Mutating a minibinder against a bacterial Hpt domain-containing protein

The target was a bacterial Hpt domain-containing protein.

Target sequence: MTEQNLPTEHHEHEAMIDWSILEMLRSLRKKDGPDPGTKLINIFISSSPALLNSMQAAIQAASPESLANAAHSMKSGSLNMGATGLGELCAKLEQIGRSGTMNEAEDLLAKINREYVAVVAAFEKKLTEN

Starting binder sequence: SKEEELEELEDEYIDLAVEFLEALMFYLPGDTMKDFIKDLIKYPGDFEAIIKELAVKDPAKAEKVLSIYERIKSVYRRIIEVIKQ

In silico complex, binder last:
């Protein structure tokens, strides 16, 4: 095994996140009140699995319109929470659904799922800081 | 006291603003959240057009969002009244 063939290079893909959204939400916090950033992150985390499942189901049913609609919603939620990498992947999947050509949809959804896991990990780590 | 009442009203306003953002998270155009947060920090803003658009897609959600928006405006008016006392 040569060093070039070793899996020694671990691509730690940190989620692409614009943290200024969370910073703005935290600026709304009042004394002893709930953290608005925590509330919105929790809603994103709790709501996103249904959208991911809808994308998978739309691909399995060969339903481009359902795929585009679910991907659009996930794009919106991702970008609005600052998860820019996830949002860009969802925009590509939305485009696939709008085009009606589903050939690469499964591979793109796999990338979306991996980025989603990274986004959740980053959000959870950020919540424990402070 | 006046100071205590304002603090409670401001806490209620922020809670409603957050609830409003939660309801709209997946429906807002993806690059508008910062602007929405900035507007809500200062005053309720005008969200009628966005709520009307939501009503086409999801009438039940739009009704809930409209209810939150009306409460936000009501709390804001009360804050202004208390400040003027």
């Amino acid at each position: 095994m040569t060093e070039q063939n070793l899996p020694t290079e671990h691509h730690e893909h940190e989620a692409m996140i614009d943290w200024s959204i969370l910073e703005m939400l935290r600026s709304l916090r009042k004394k002893d009140g709930p953290d608005p950033g925590t509330k919105l992150i929790n809603i994103f985390i709790s709501s996103s699995p249904a959208l991911l499942n809808s994308m998978q189901a739309a691909i399995q049913a060969a339903s481009p319109e359902s795929l585009a609609n679910a991907a659009h919603s996930m794009k919106s939620g991702s970008l609005n929470m600052g998860a820019t990498g996830l949002g860009e992947l969802c925009a590509k999947l939305e485009q696939i659904g709008r085009s009606g050509t589903m050939n690469e949809a499964e591979d793109l959804l796999a990338k979306i799922n991996r980025e989603y896991v990274a986004v959740v990990a980053a959000f959870e780590k950020k919540l424990t800081e402070n | 006291s006046k100071e205590e009442e304002l603090e409670e009203l401001e806490d209620e306003y922020i809670d409603l603003a957050v609830e409003f953002l939660e309801a709209l998270m997946f429906y807002l155009p993806g690059d508008t959240m910062k602007d929405f947060i900035k507007d809500l920090i200062k005053y309720p803003g005008d969200f009628e057009a966005i709520i009307k658009e939501l009503a086409v897609k999801d009438p039940a959600k739009a009704e809930k969002v409209l209810s939150i928006y009306e409460r936000i405006k009501s709390v804001y008016r009360r804050i202004i009244e208390v400040i003027k006392q």

Nothing was measured at the bench; every structure and outcome below is a computer prediction.

Mutant 1. p.Asp11Glu ranked level with the starting design, which served as the reference (the best design so far). Asp11, in the binder's first helix, lay against target Lys30, and glutamate did the same. The longer side chain kept the negative charge and found no new partner, so the reference stood.

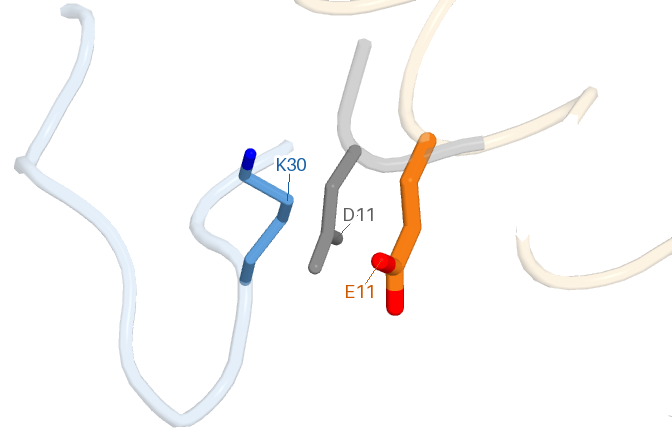
p.Asp11Glu beside target Lys30, with the old side chain in gray, the new one in orange and target residues in blue. In every panel, a dashed line is a polar contact in that particular model; the discussion ignores those that don't recur across predictions.

Mutant 2. p.Lys34Tyr also left the ranking about where it was. In the binder's second helix, Lys34 formed a salt bridge with target Asp18, hydrogen-bonded to Ser20 and packed against Ile21 and Met24. Tyrosine gave up the polar bonds but covered target Ser20, Ile21 and Met24, while binder Ile41 lost touch with target Leu28. The lysine's charge therefore seemed dispensable, at least with a ring in its place.

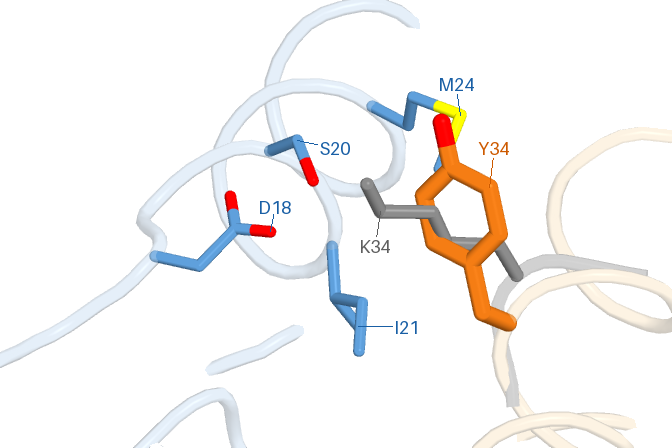
p.Lys34Tyr with target Asp18, Ser20, Ile21 and Met24.

Mutant 3. p.Phe26Asn ranked lower than the reference. From the loop between the binder's first two helices, Phe26 nestled among target Phe44, Ser47, Leu51 and Gly77. Asparagine replaced that packing with a hydrogen bond to the Gly77 backbone. Binder Gly30 gained a backbone hydrogen bond to target Asn80, and binder Met25 left target Leu40. The new bonds apparently could not repay the loss of a large nonpolar ring.

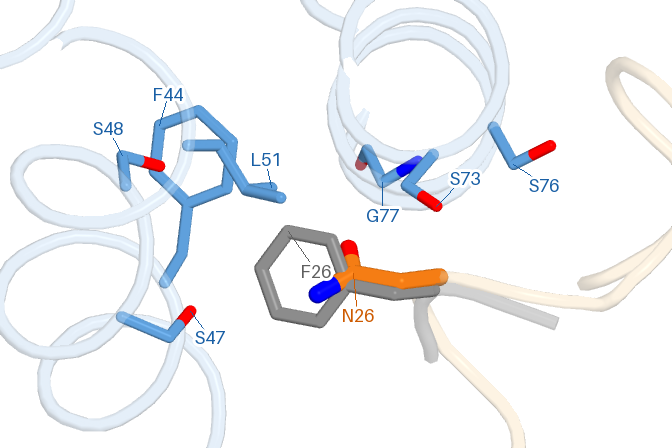
p.Phe26Asn among target Phe44, Ser47, Leu51 and Gly77.

Mutant 4. With p.Glu22Trp + p.Lys34Tyr, the design ranked far lower. Glu22, in the first helix, had rested on target Leu40 and Ile43, whereas tryptophan lay against Ile43, Phe44 and Ser47. Tyr34 behaved as before. Binder Asp15 gained a salt bridge to target Lys39 and binder Phe26 reached Ser73, but binder Asp11, Ile14 and Met25 lost target Lys30, Leu28 and Leu40, respectively. Since Tyr34 alone had been neutral, the bulky tryptophan was the likelier cause, perhaps by shifting the helix.

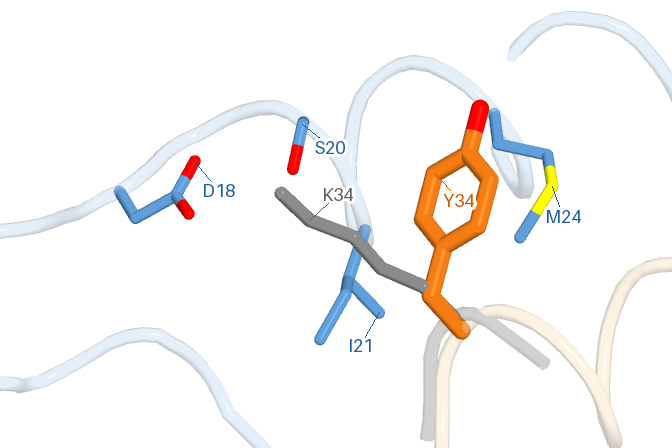
The p.Lys34Tyr mutation of mutant 4, with target Asp18, Ser20, Ile21 and Met24.

Mutant 5. p.Met25Arg + p.Tyr27Phe ranked far lower too, and the model could not place this binder reliably. At the end of the binder's first helix, Met25 had packed against target Leu40, Ile43, Phe44 and Met81, with its backbone bonded to Asn80. Binder Tyr27, in the loop, had only grazed target Ser76. Putting a charge among nonpolar side chains is usually costly, which made arginine the natural suspect, although neither mutation was tested alone.

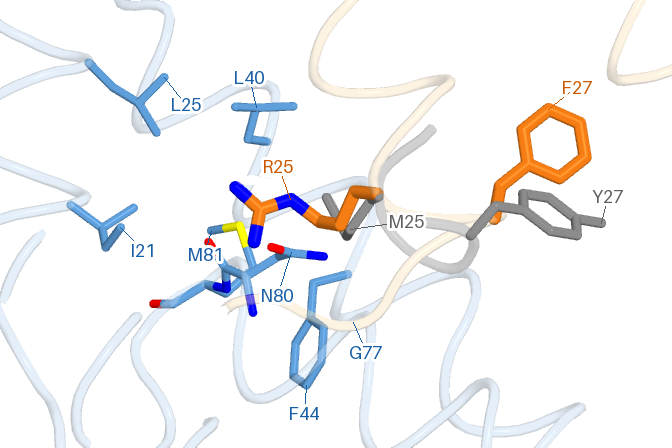
p.Met25Arg + p.Tyr27Phe laid onto the reference's pose, with target residues including Leu40, Phe44, Asn80 and Met81.

Mutant 6. A lower rank followed p.Phe26His. Histidine kept the binder's packing on target Leu51 and Gly77 and made hydrogen bonds to Ser47 and the Ser73 backbone, but it lost Phe44. As with asparagine, polar bonds appeared a poor substitute for phenylalanine's broad hydrophobic surface.

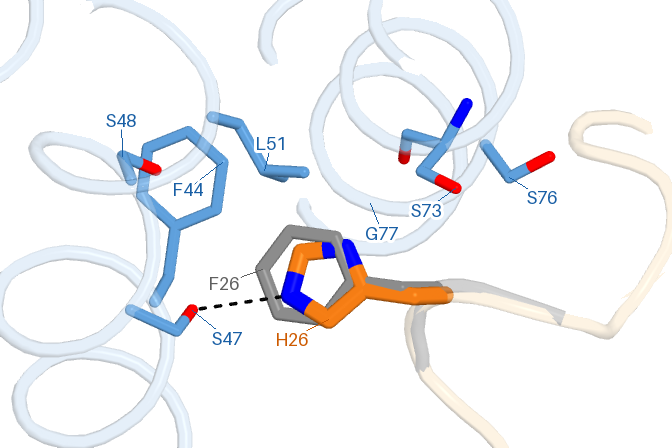
p.Phe26His among target Phe44, Ser47, Leu51, Ser73 and Gly77.

Mutant 7. p.Phe26Gly + p.Lys38Arg ranked far below the reference. Glycine left the ring's site empty, merely brushing target Ser76, Gly77 and Asn80. In the second helix, Lys38 had packed on target Met24, which arginine scarcely reached. Binder Met25 also lost its backbone hydrogen bond to target Asn80. Removing the ring probably mattered most, given mutants 3 and 6, but arginine may have shared the blame.

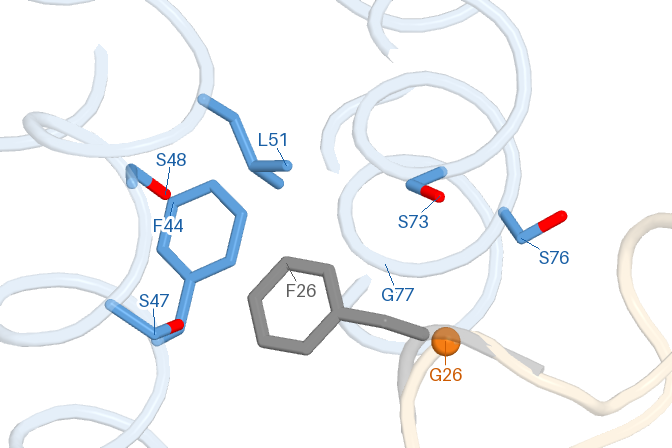
The p.Phe26Gly mutation of mutant 7, with target Phe44, Ser47, Ser76 and Gly77.

Mutant 8. p.Met25Leu ranked higher and became the new reference. Leucine kept the contacts with target Phe44 and Met81 and the backbone hydrogen bond to Asn80. It also packed against Asn80, while letting go of Leu40 and Ile43. A shorter, branched side chain has less freedom to lose on binding, and it may have fitted this hydrophobic site more snugly than methionine. All later mutants carried Leu25.

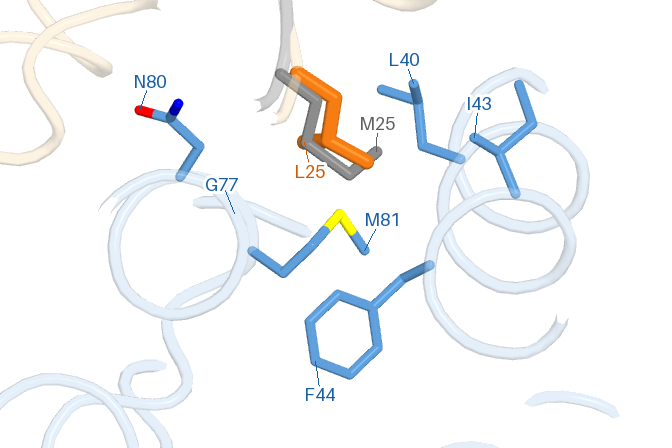
p.Met25Leu with target Leu40, Ile43, Phe44, Asn80 and Met81.

Mutant 9. p.Asp11Pro ranked on a par with the new reference. Proline lay against target Lys30 just as aspartate had, despite having no charge and tending to disturb helices. Together with mutant 1, this suggested that the interface asked little of binder position 11.

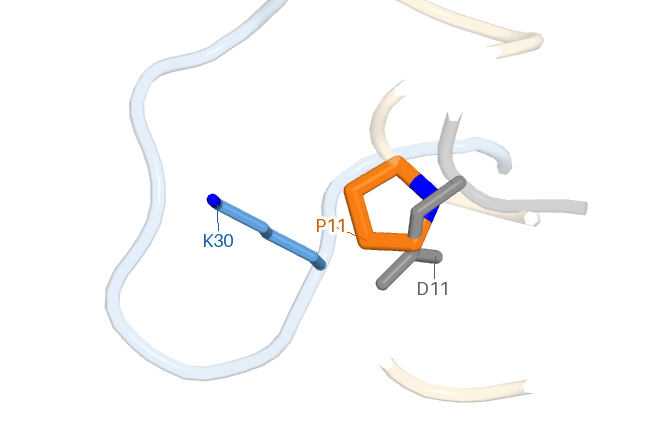
p.Asp11Pro beside target Lys30.

Mutant 10. The design ranked lower with p.Met33Arg. Met33, in the binder's second helix, spanned target Ile21 and Asn80. Arginine held only Asn80, although binder Phe26 picked up target Ser73. Losing the isoleucine contact and bringing a charge near that nonpolar surface plausibly explained the drop.

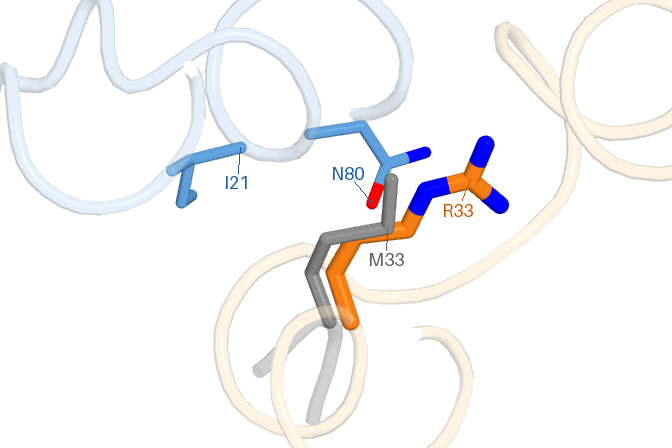
p.Met33Arg with target Ile21 and Asn80.

Mutant 11. p.Leu21Ile made no real difference to the rank. In the reference, this first-helix leucine only skimmed target Leu25 and Leu40. Isoleucine packed on target Leu40, and binder Leu25 regained its own contact with that residue. The closer packing brought no predicted benefit, and the mutation was not kept.

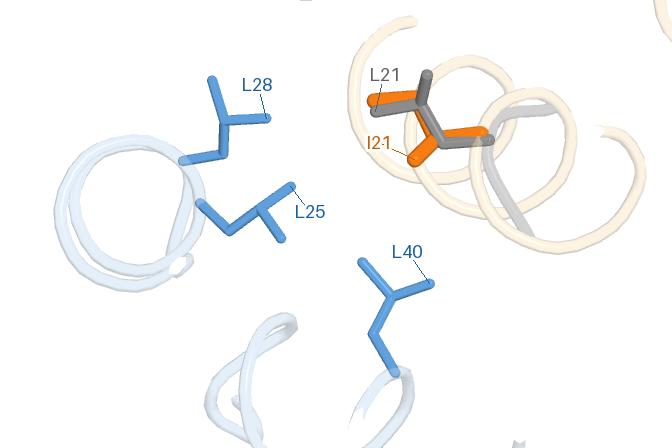
p.Leu21Ile with target Leu25, Leu28 and Leu40.

Mutant 12. p.Glu22Tyr + p.Leu28Tyr ranked lower. In this reference, binder Glu22 packed on target Lys39, Leu40 and Ile43 and formed a salt bridge with Lys39. Tyrosine kept the packing but traded the salt bridge for a hydrogen bond to the target Pro36 backbone. In the binder's loop, Tyr28 preserved Leu28's backbone bond to target Asn80. The lost charge pair was one possible cause, but the two mutations could not be separated.

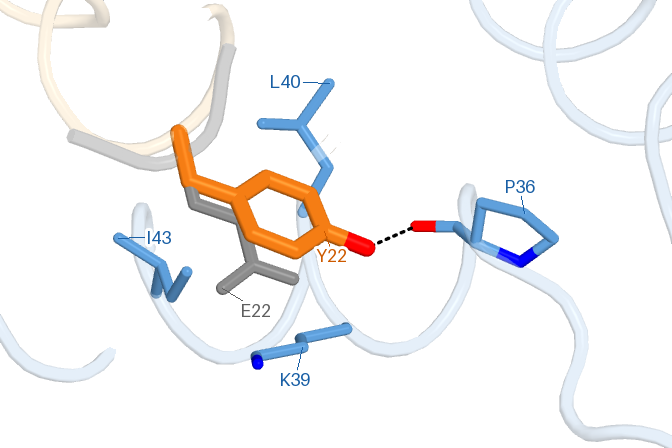
The p.Glu22Tyr mutation of mutant 12, with target Pro36, Lys39, Leu40 and Ile43.

Mutant 13. p.Gly30Met ranked below the reference. Gly30, at the start of the binder's second helix, had made only glancing contact with target Leu79 and Asn80. Methionine packed against Leu79, a chemically reasonable partner, so the contacts did not explain the decline.

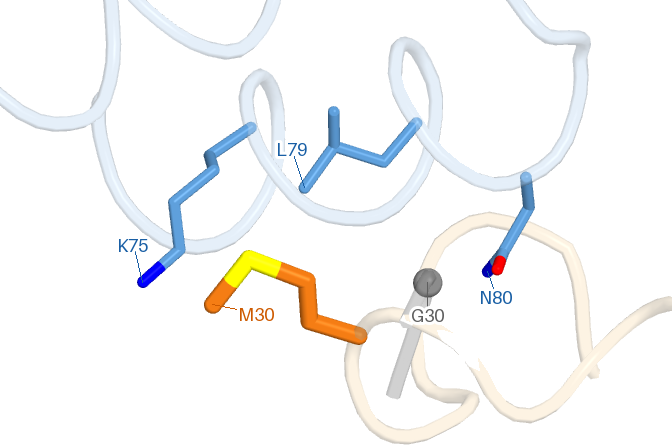
p.Gly30Met with target Lys75, Leu79 and Asn80.

Mutant 14. p.Leu28Gln likewise ranked lower. The backbone hydrogen bond from this binder loop position switched from target Asn80 to Ser76. Binder Leu25 stopped packing on target Asn80 and instead met Gly77, adding a hydrogen bond between their backbones. Leu28 had bonded to the target through its main chain, so its side chain may have mattered indirectly, by shaping the loop.

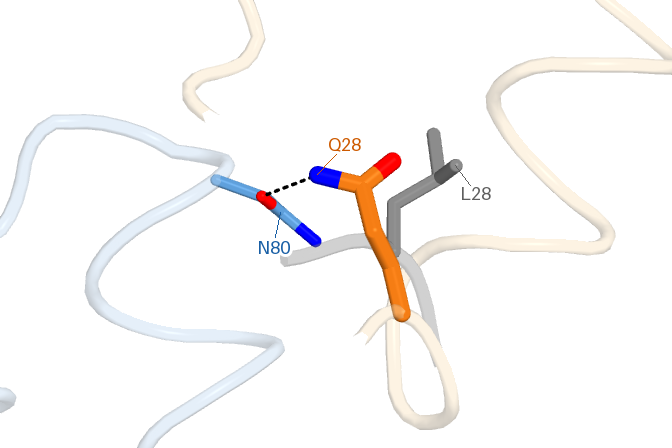
p.Leu28Gln near target Asn80.

Mutant 15. p.Met33Phe + p.Lys38Glu ranked higher, and both mutations entered the reference. Phe33 kept target Asn80 and exchanged Ile21 for Leu40, while Glu38 lay on target Met24 as lysine had. Along the binder's first helix, Ile14 gained target Arg29 and Lys30, and Ala17 gained target Leu28. Binder Glu22 lost target Leu40, and binder Lys34 lost its hydrogen bond to Ser20. The ring may have filled the hydrophobic surface better, and glutamate may have suited the target's nearby basic loop, but neither could be credited alone.

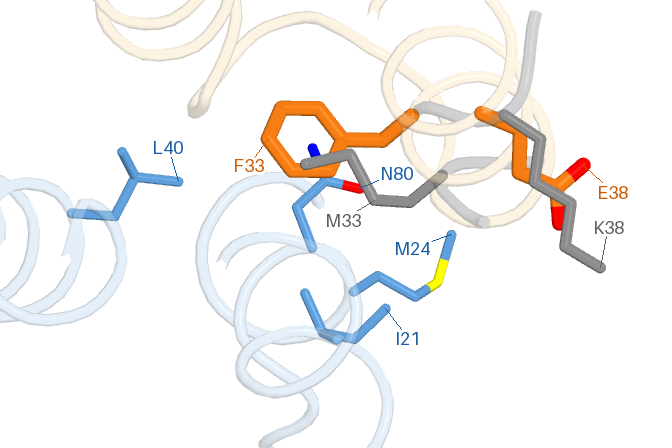
p.Met33Phe + p.Lys38Glu with target Ile21, Met24, Leu40 and Asn80.

Mutant 16. The rank held roughly steady with p.Tyr27Ala, which was not retained. Both side chains only grazed target Ser76. Binder Glu22, Leu25 and Leu28 gained contacts with target Leu40, Gly77 and Ser76, respectively, while binder Gly30 lost a backbone bond to Asn80 and Phe33 left Leu40. The tyrosine ring seemed to contribute little, in sharp contrast to its neighbor Phe26.

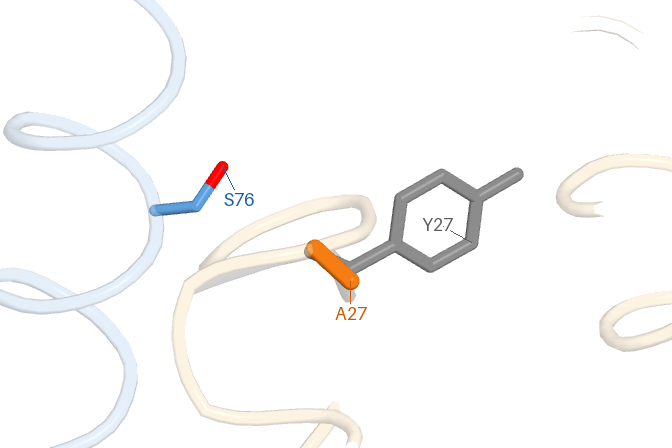
p.Tyr27Ala beside target Ser76.

Mutant 17. p.Gly30Leu ranked higher and was kept. Glycine's backbone hydrogen bond to target Asn80 gave way to leucine packing on Leu79. Binder Phe26 also reached target Ser73, and Phe33 added Ile21. Methionine had touched the same Leu79 yet ranked lower, so that contact alone could not account for the gain. Leucine's compact, branched shape may have seated the binder better, or the outcome may have depended on Phe33 and Glu38, which mutant 13 lacked.

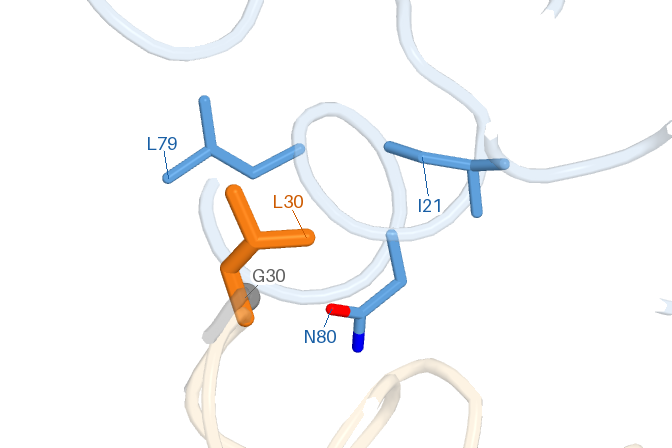
p.Gly30Leu with target Ile21, Leu79 and Asn80.

Mutant 17 was the best design overall. It carried p.Met25Leu + p.Gly30Leu + p.Met33Phe + p.Lys38Glu, ranked far higher than the start and had a confidently predicted interface.

Final binder sequence: SKEEELEELEDEYIDLAVEFLEALLFYLPLDTFKDFIEDLIKYPGDFEAIIKELAVKDPAKAEKVLSIYERIKSVYRRIIEVIKQ

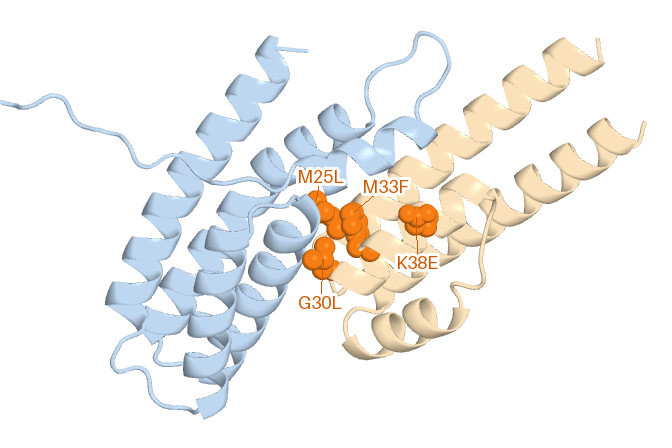
The final complex, with the target in pale blue, the binder in pale orange and the side chains that differ from the start as orange spheres.

Against this target, the predictions favored a hydrophobic core centered on binder positions 25 and 26. Leucine suited position 25, against target Phe44, Asn80 and Met81, and phenylalanine suited position 26, among target Phe44, Ser47, Leu51, Ser73 and Gly77. The backbones of binder Leu25 and Leu28 held target Asn80 by hydrogen bonds. In the second helix, the favored combination was leucine at 30 on target Leu79, phenylalanine at 33 on target Ile21, Leu40 and Asn80, and glutamate at 38 on target Met24, the last two tested only together.

Around that core, binder Ile14, Ala17, Val18, Ile37, Leu40 and Ile41 supplied nonpolar packing and Asp15 paired with target Lys30, though none was varied. Binder positions 11, 21, 27 and 34 tolerated the single mutations tried. The predictions disfavored smaller, polar residues at 26, glutamine at 28, arginine at 33 and, in the one background tested, methionine at 30. Double mutants also cautioned against arginine at 25 and large aromatics in place of Glu22. Extra hydrogen bonds did not make up for lost hydrophobic packing at position 26, and a new contact alone was no guarantee of a higher rank.